Biochemist: Which surface of the target does this antibody Fv cover? The target is a response regulator receiver protein from Sphingobacteriaceae.

Target sequence: MTKKKTMLYVEDDSEMQGLIMDILDYEGIEVIMDTGKNLYRLLDEHEVGMILMDENLRWCQGSDLCKQLKSLSNYQHVPVIMISGLWDIPSIALECGADGYIRKPFDMYDIMSTINLHYAHS

Starting design: VH: QVQLVESGGGVVQPGRSLRLSCAASGFNFRYSEMHWVRQAPGKGLEWVAVIESNEYTKSYIESVKGRFTISRDNSKNTLYLQMNSLRVEDTAVYYCALDQNTYGKSSYNWGQGTLVTVSS VL: DVVMTQSPLSLAVTLGQPASISCRSTQSVKHVLGVNALNWFQQRPGQSPRRLIYKASDRDSGVPDRFSGSESGTDFTLKISRVEAEDVGLYYCMQDLHDPYTFGQGTKVEIK

Folding the sequences together gives this model.
């Protein structure tokens, strides 16, 4: 009887916010959206089971934020999945310590298969 | 294109209530970071409230806490400011504003404002 | 609350000349990733405000390059390299890191 922990989606692009949230809502996943501004407060306030993180954020590169998260003992255990259209996203994900990645463009299957693979391991 | 249109302003007596509306179009409303900012006649801008990308991230200036509530109705693409127990010092033009990033372009859009006058 | 203090409060500038407006915060407005949550807004007479600068130095979409922002610690500066007639109005700095978000008092820019 596993708990469905909350997913944190870090994205500031309005079109991607709508697209990905519609997929996650359809699948019944509880998700908190953040632009990257409130990340640590939300991690402290909620039991977050996974972070979906876009590479291009207004505040920073998502990979830098991921690297910082993975360097902090309070947060390093939270799975981080990077989302990007960059051709080198596999290298970016490896270098920042992300647990996986989703390449744009994607479909619902791509998103859900990646989430299920990594979410089950946490 | 982004459009923000405020309504619901008017003249009311102290202690009464008003609800401001901001009708939004031209962007993905549901997760947008939206603000209320006010400007008393002849005065500067004063931030009032924000509702960010999630329901857990709302914030208000101290002078309106417990009296004002920011909310949104995604089915109507409308942002609200419920203003209770109005005071003379709440007299201002109230703007709704949108802070967003779309395809790498950052923008901050404002409505035209709606005047609230609180006077006995 | 974080207080944002602008200087000068009024500025008269000759067309084509530079203008500079200062803003000081009582606390750091730097996000944990090293980015300052500092904005500059312009309000032309009779109009709604418009953002010029965010992150202390990045221009918002459609803002001419004659506007630039800079920072040093808790001191922030908006510069207009060559003032044009349409630059008349009120200018505000605003921090959006600390709850509550706060504006400076405003600086009125006029053509002399």

Structural biologist: VH lies over Asp12, Asp13, the helix beginning at Ser14 and the strand around Met33, while VL covers the loop around Arg58 and Trp59. Binder residues carry a VH or VL label, and unlabelled ones are the target's. Numbering runs sequentially along each chain, not by an antibody scheme. All structures and binding effects here come from computation, not measurement.

Biochemist: VH Asn28 touches Ser14, VH Tyr31 rests on Gln17, Gly18, Met21 and Met33, and VH Asn101 hydrogen-bonds to Asp12 and Ser14. Does VH Asn28Gly + Tyr31Arg + Asn101Gly disrupt association?

Structural biologist: Yes, predicted association is severely disrupted, and no reliable binding arrangement emerges. Removing two side chains and putting a charge against methionines could both hurt, but their effects can't be separated.

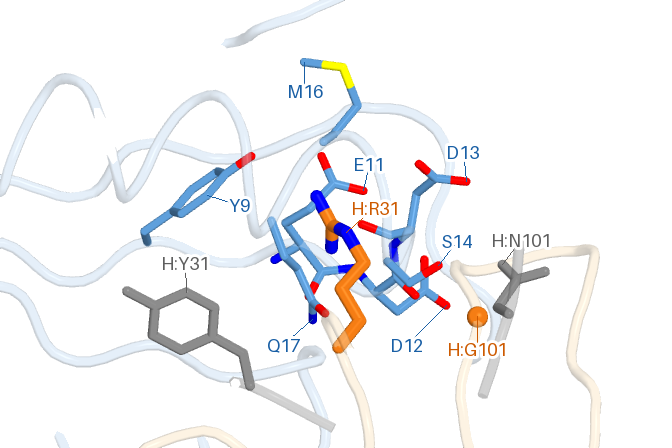
VH Tyr31Arg and Asn101Gly laid onto the earlier pose near Asp12, Ser14 and Gln17, with old side chains gray, new ones orange and target residues blue. Only one of the repeated predictions is pictured each time, with dashes for its possible hydrogen bonds; a bond that most other predictions lack is treated as absent in the text.

Biochemist: If we swap in only VH Asn101Lys, replacing that partner of Asp12, does the binder hold on any differently?

Structural biologist: Yes, its predicted hold weakens. Lysine forms a salt bridge with Asp12 and keeps the backbone bond to Ser14, but VH Ser53 leaves Met33. The site may suit a compact amide better than a long side chain, even one of complementary charge.

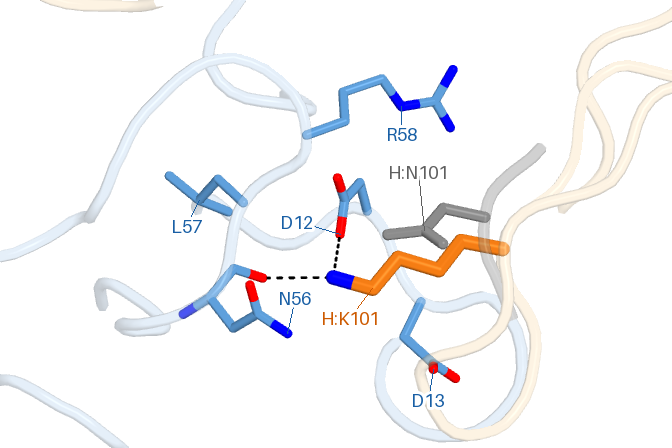
VH Asn101Lys beside target Asp12, Asp13 and Asn56.

Biochemist: VH Glu52 hydrogen-bonds to Asn38 and sits near the like-charged Asp34. What happens to binding with VH Glu52Asn?

Structural biologist: Predicted binding decreases. Asparagine only grazes Met33, and the Asn38 bond disappears. The shorter reach probably costs more than relieving the repulsion gains.

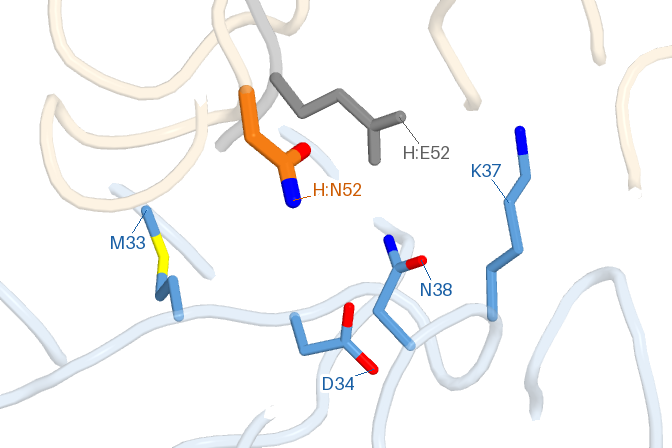
VH Glu52Asn with target Met33, Asp34, Lys37 and Asn38.

Biochemist: VH Thr57 hydrogen-bonds to Arg41, VH Asp99 forms a salt bridge with Arg58, and VL Val32 rests against Tyr40. True or false: VH Thr57Ile + VH Asp99Tyr + VL Val32Leu would favor binding.

Structural biologist: True, as modelled, and this becomes the working design. VH Ile57 settles against Asn38 and Leu42, VH Tyr99 lies against Arg58 and hydrogen-bonds to Asp12, and VL Leu32 brushes Gln68. Salt bridges also appear from VH Glu33 to Arg58 and from VH Glu52 to Lys37. Added packing and rearranged charge pairs may explain the gain, though no single edit can claim it.

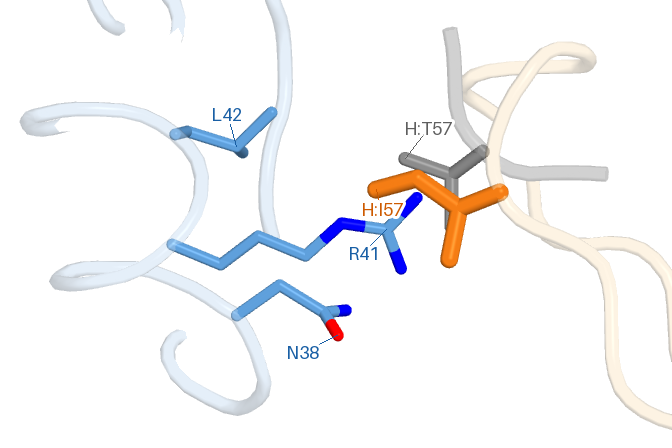
VH Thr57Ile beside target Asn38, Arg41 and Leu42.

Biochemist: VH Asn28 now only skims Ser14 and Glu15. Does VH Asn28Arg cost us anything?

Structural biologist: No cost; predicted binding holds about level, and the edit isn't kept. Arginine gains a salt bridge with Glu15, but at the interface rim, competition from water probably makes that pair worth little.

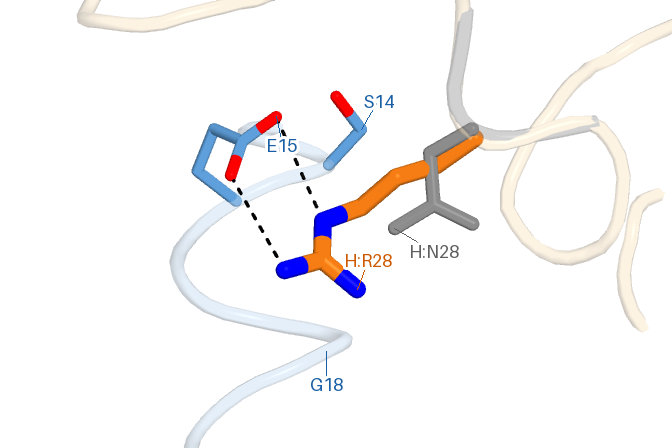
VH Asn28Arg near target Ser14, Glu15 and Gly18.

Biochemist: VH Asn54 has glancing contact with Ile32, Met33 and Leu42. Does VH Asn54Tyr disrupt association?

Structural biologist: Yes, modelled association suffers. The ring lies against Met21 and Met33, while VL Leu33 loses Cys60. The contacts don't clearly explain the decline.

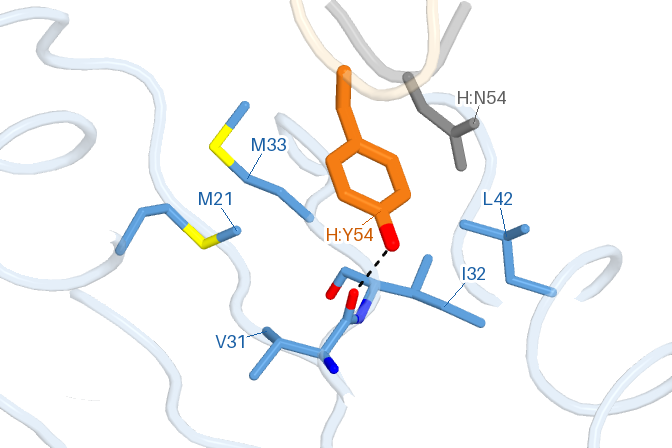
VH Asn54Tyr among target Met21, Ile32, Met33 and Leu42.

Biochemist: VH Asn101 still bonds to Asp12 and Ser14, and touches Asp13. With VH Asn101Asp, does the binder hold on differently?

Structural biologist: Yes, it is predicted to hold less well. The backbone bonds to Ser14 survive, but a negative charge now faces Asp12, which also loses its bond from VH Tyr99. Repulsion is the likely cause. Since lysine also fares worse, a neutral amide seems the best fit of those tried.

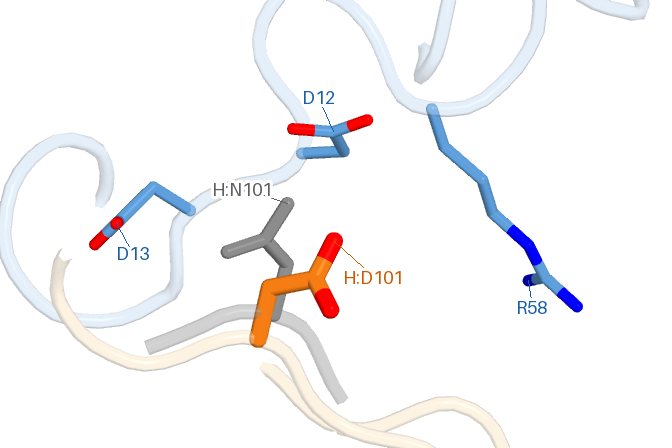
VH Asn101Asp with target Asp12, Asp13 and Arg58.

Biochemist: VH Glu33 has that salt bridge with Arg58. Suppose we introduce VH Glu33Gln: what happens?

Structural biologist: Computed binding decreases. Glutamine still hydrogen-bonds to Arg58 and is nearly the same size, which suggests that the charge itself matters.

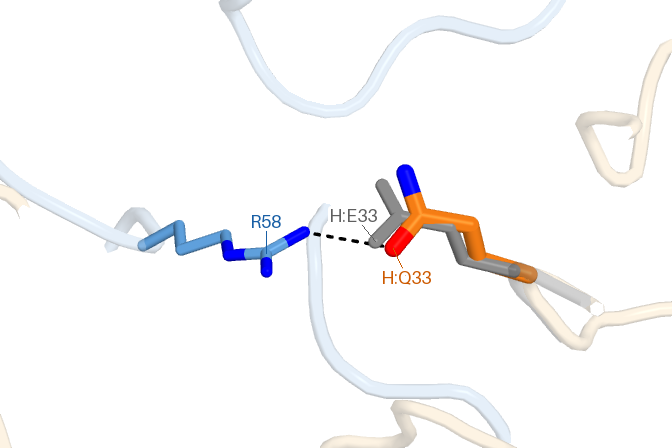
VH Glu33Gln beside target Arg58.

Biochemist: VH Glu52 engages Lys37 and Asn38, VH Gln100 touches Ser14, and VL Leu33 sits against Cys60, Asp64, Leu65 and Gln68. True or false: VH Glu52Gln + VH Gln100Pro + VL Leu33Trp would favor binding over the working design.

Structural biologist: False; it is predicted to disfavor binding strongly, and the binder can't be placed with confidence. A lost charge, a proline constraining the loop or a bulky tryptophan could each be responsible.

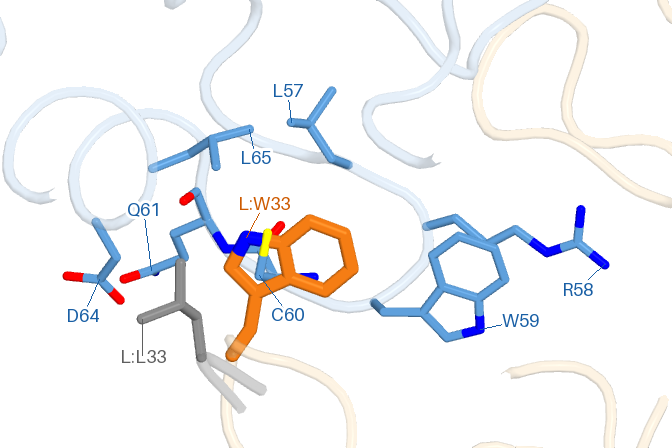
VL Leu33Trp laid onto the earlier pose near target Trp59, Cys60, Asp64 and Leu65.

Biochemist: VH Tyr31 spans Ser14, Gln17, Gly18, Met21 and Met33. Does VH Tyr31Ile cost us anything?

Structural biologist: Yes, a great deal of predicted binding is lost. Isoleucine keeps Ser14, Gln17 and Met21 but misses Gly18 and Met33. Glycine leaves a flat spot on a helix, which a broad ring probably covers better than a short, branched side chain.

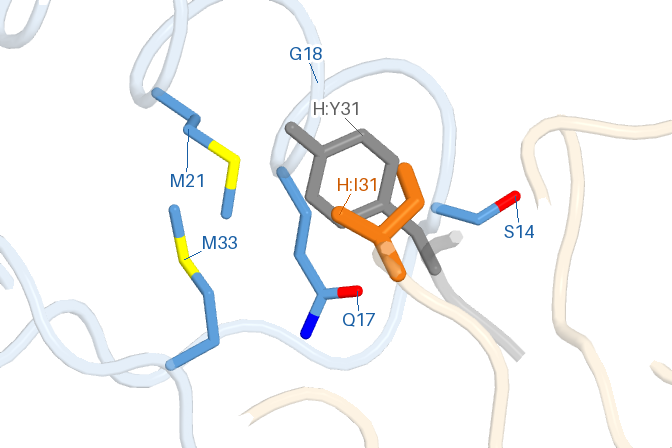
VH Tyr31Ile with target Ser14, Gln17, Gly18, Met21 and Met33.

Biochemist: Take that same tyrosine, along with VL Gly34, which grazes Trp59 and Cys60, and VL Leu97, which leans on Trp59. Does VH Tyr31Glu + VL Gly34Val + VL Leu97Phe disrupt association?

Structural biologist: Yes, predicted association falls sharply, leaving no trustworthy structure to inspect. Losing the ring is a plausible cause, given the isoleucine result, but the VL edits may contribute.

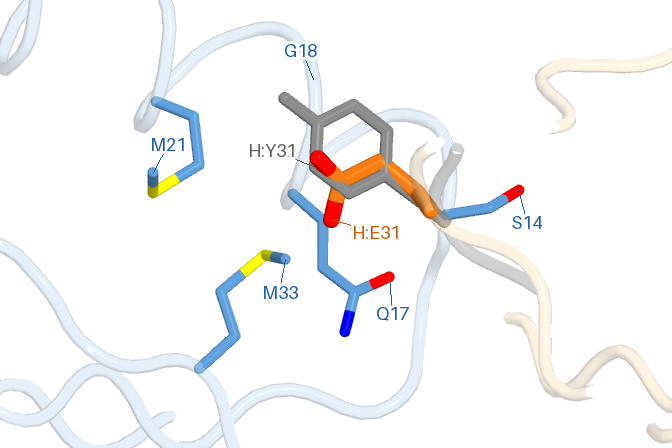
VH Tyr31Glu laid onto the earlier pose by target Gln17, Gly18, Met21 and Met33.

Biochemist: VL Ala37 touches Trp59. If we swap in VL Ala37Gln, does the hold change?

Structural biologist: Yes, it is predicted to hold on better, and the edit joins the working design. Glutamine stays against Trp59 and reaches the backbone of Arg58 with a hydrogen bond, while VL Leu32 gains Leu65. These apparently outweigh the contacts lost between VH Glu52 and Lys37, VH Ile57 and Leu42, and VH Tyr99 and Asp12.

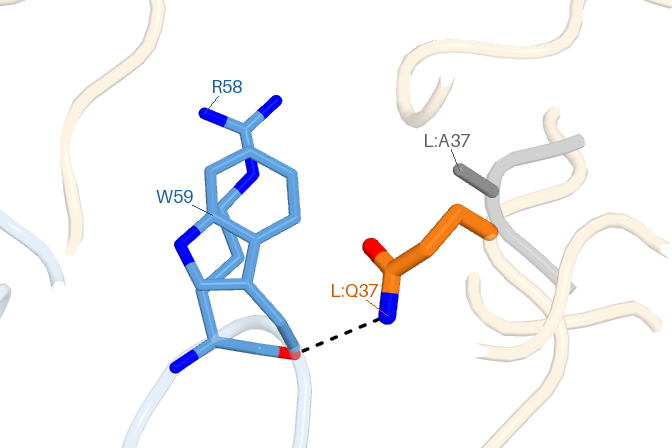
VL Ala37Gln beside target Arg58 and Trp59.

Biochemist: VH Glu33 remains paired with Arg58. What happens to binding with VH Glu33Tyr?

Structural biologist: Predicted binding drops steeply, with no dependable placement of the binder. Like glutamine, tyrosine removes the charge, and its bulk may also crowd the site.

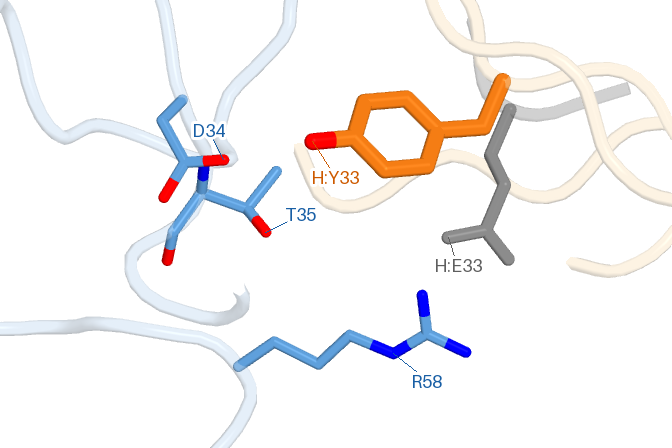
VH Glu33Tyr laid onto the earlier pose near target Asp34, Thr35 and Arg58.

Biochemist: VL Val35 hardly reaches Trp59. True or false: VL Val35Pro would favor binding.

Structural biologist: True, by prediction, so it is carried forward. Proline only brushes Arg58 and Trp59, so contacts don't account for the gain. It may steady the first VL binding loop in a useful shape.

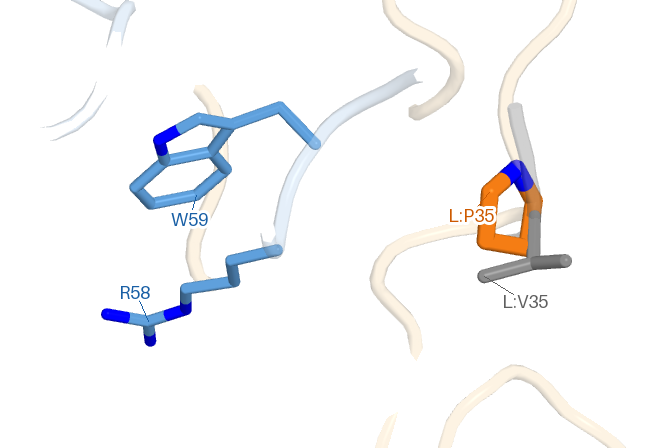
VL Val35Pro near target Arg58 and Trp59.

Biochemist: VL Leu33 now just grazes Asp64. Does VL Leu33Phe cost us anything?

Structural biologist: No, modelled binding is about the same, and leucine stays. Phenylalanine makes the same faint contact, so its extra surface probably goes unused.

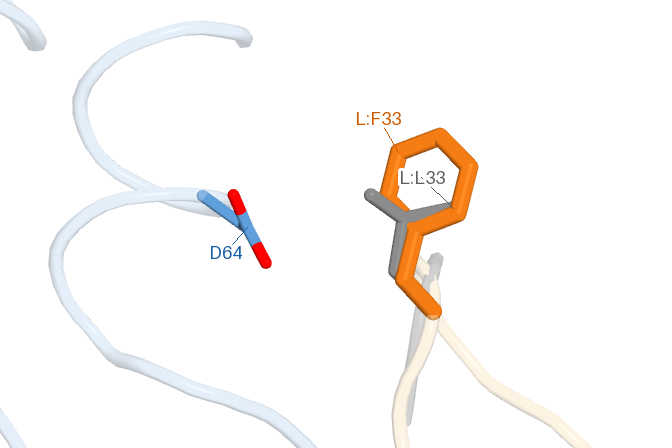
VL Leu33Phe near target Asp64.

Biochemist: VL Asp96 forms a salt bridge with Arg58. Does VL Asp96Asn disrupt association?

Structural biologist: No, predicted association is essentially unaffected, and the working design stands. Asparagine only skims Lys37, Arg58 and Trp59. The bridge goes, as do the VH Tyr108 bond to Arg58 and the VH Asn101 contact with Asp13. Perhaps VH Glu33 already supplies the countercharge that matters.

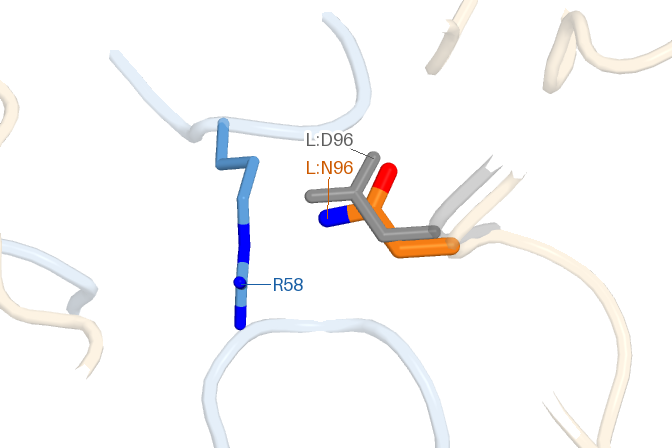
VL Asp96Asn beside target Arg58.

Biochemist: And if VL Asp96Ser replaces that same partner of Arg58, does the binder hold on any differently?

Structural biologist: Not really; the prediction is much as before, so aspartate stays. Serine lightly touches Lys37 and Trp59, and the same contacts are lost, again suggesting that this bridge is dispensable.

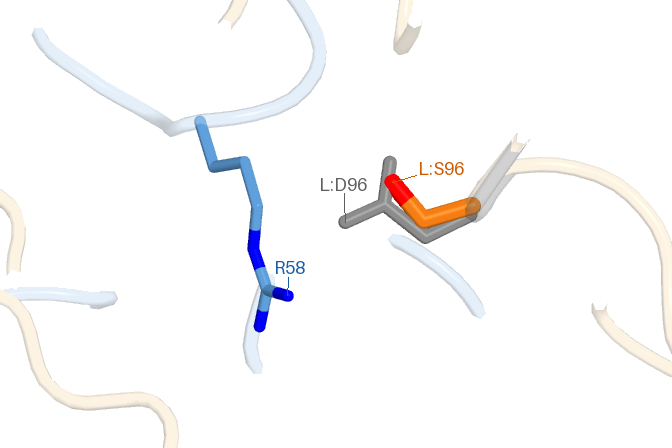
VL Asp96Ser beside target Arg58.

Biochemist: Which design comes out best overall?

Structural biologist: The one carrying VH Thr57Ile + Asp99Tyr and VL Val32Leu + Val35Pro + Ala37Gln. It is predicted to bind far better than the start, and its interface is modelled with confidence.

Final design: VH: QVQLVESGGGVVQPGRSLRLSCAASGFNFRYSEMHWVRQAPGKGLEWVAVIESNEYIKSYIESVKGRFTISRDNSKNTLYLQMNSLRVEDTAVYYCALYQNTYGKSSYNWGQGTLVTVSS VL: DVVMTQSPLSLAVTLGQPASISCRSTQSVKHLLGPNQLNWFQQRPGQSPRRLIYKASDRDSGVPDRFSGSESGTDFTLKISRVEAEDVGLYYCMQDLHDPYTFGQGTKVEIK

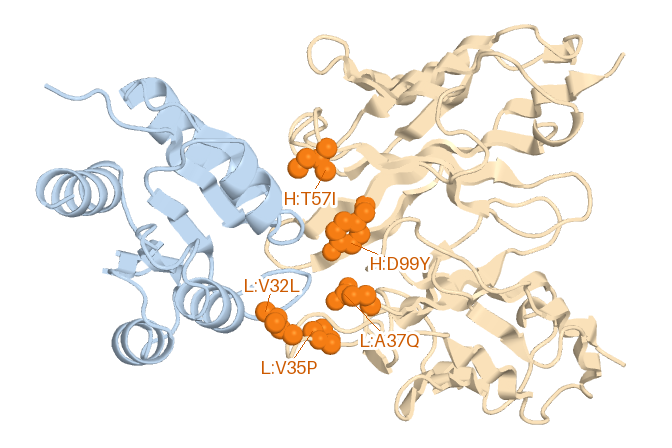
The whole final complex, with the target pale blue, the binder pale orange and side chains that differ from the start as orange spheres.

Biochemist: So what does this target want from a binder?

Structural biologist: The predictions favor a broad aromatic ring at VH 31 over Gly18 and the methionines, a negative charge at VH 33 facing Arg58, and a compact neutral amide at VH 101 beside Asp12, with that loop's backbone bonding to Asp13 and Ser14. Around Arg58 and Trp59, they favor glutamine at VL 37, long enough to reach the target backbone, and proline at VL 35. VH Ile57, VH Tyr99 and VL Leu32 are supported only as a group.

They argue against either charge at VH 101, losing the ring at VH 31, neutralizing VH 33, asparagine at VH 52 and tyrosine at VH 54. VH 28, VL 33 and VL 96 tolerate the single edits tried. A salt bridge's predicted value depends on its location: the one from VH Glu33 matters, while adding one at VH 28 or removing one at VL 96 changes little.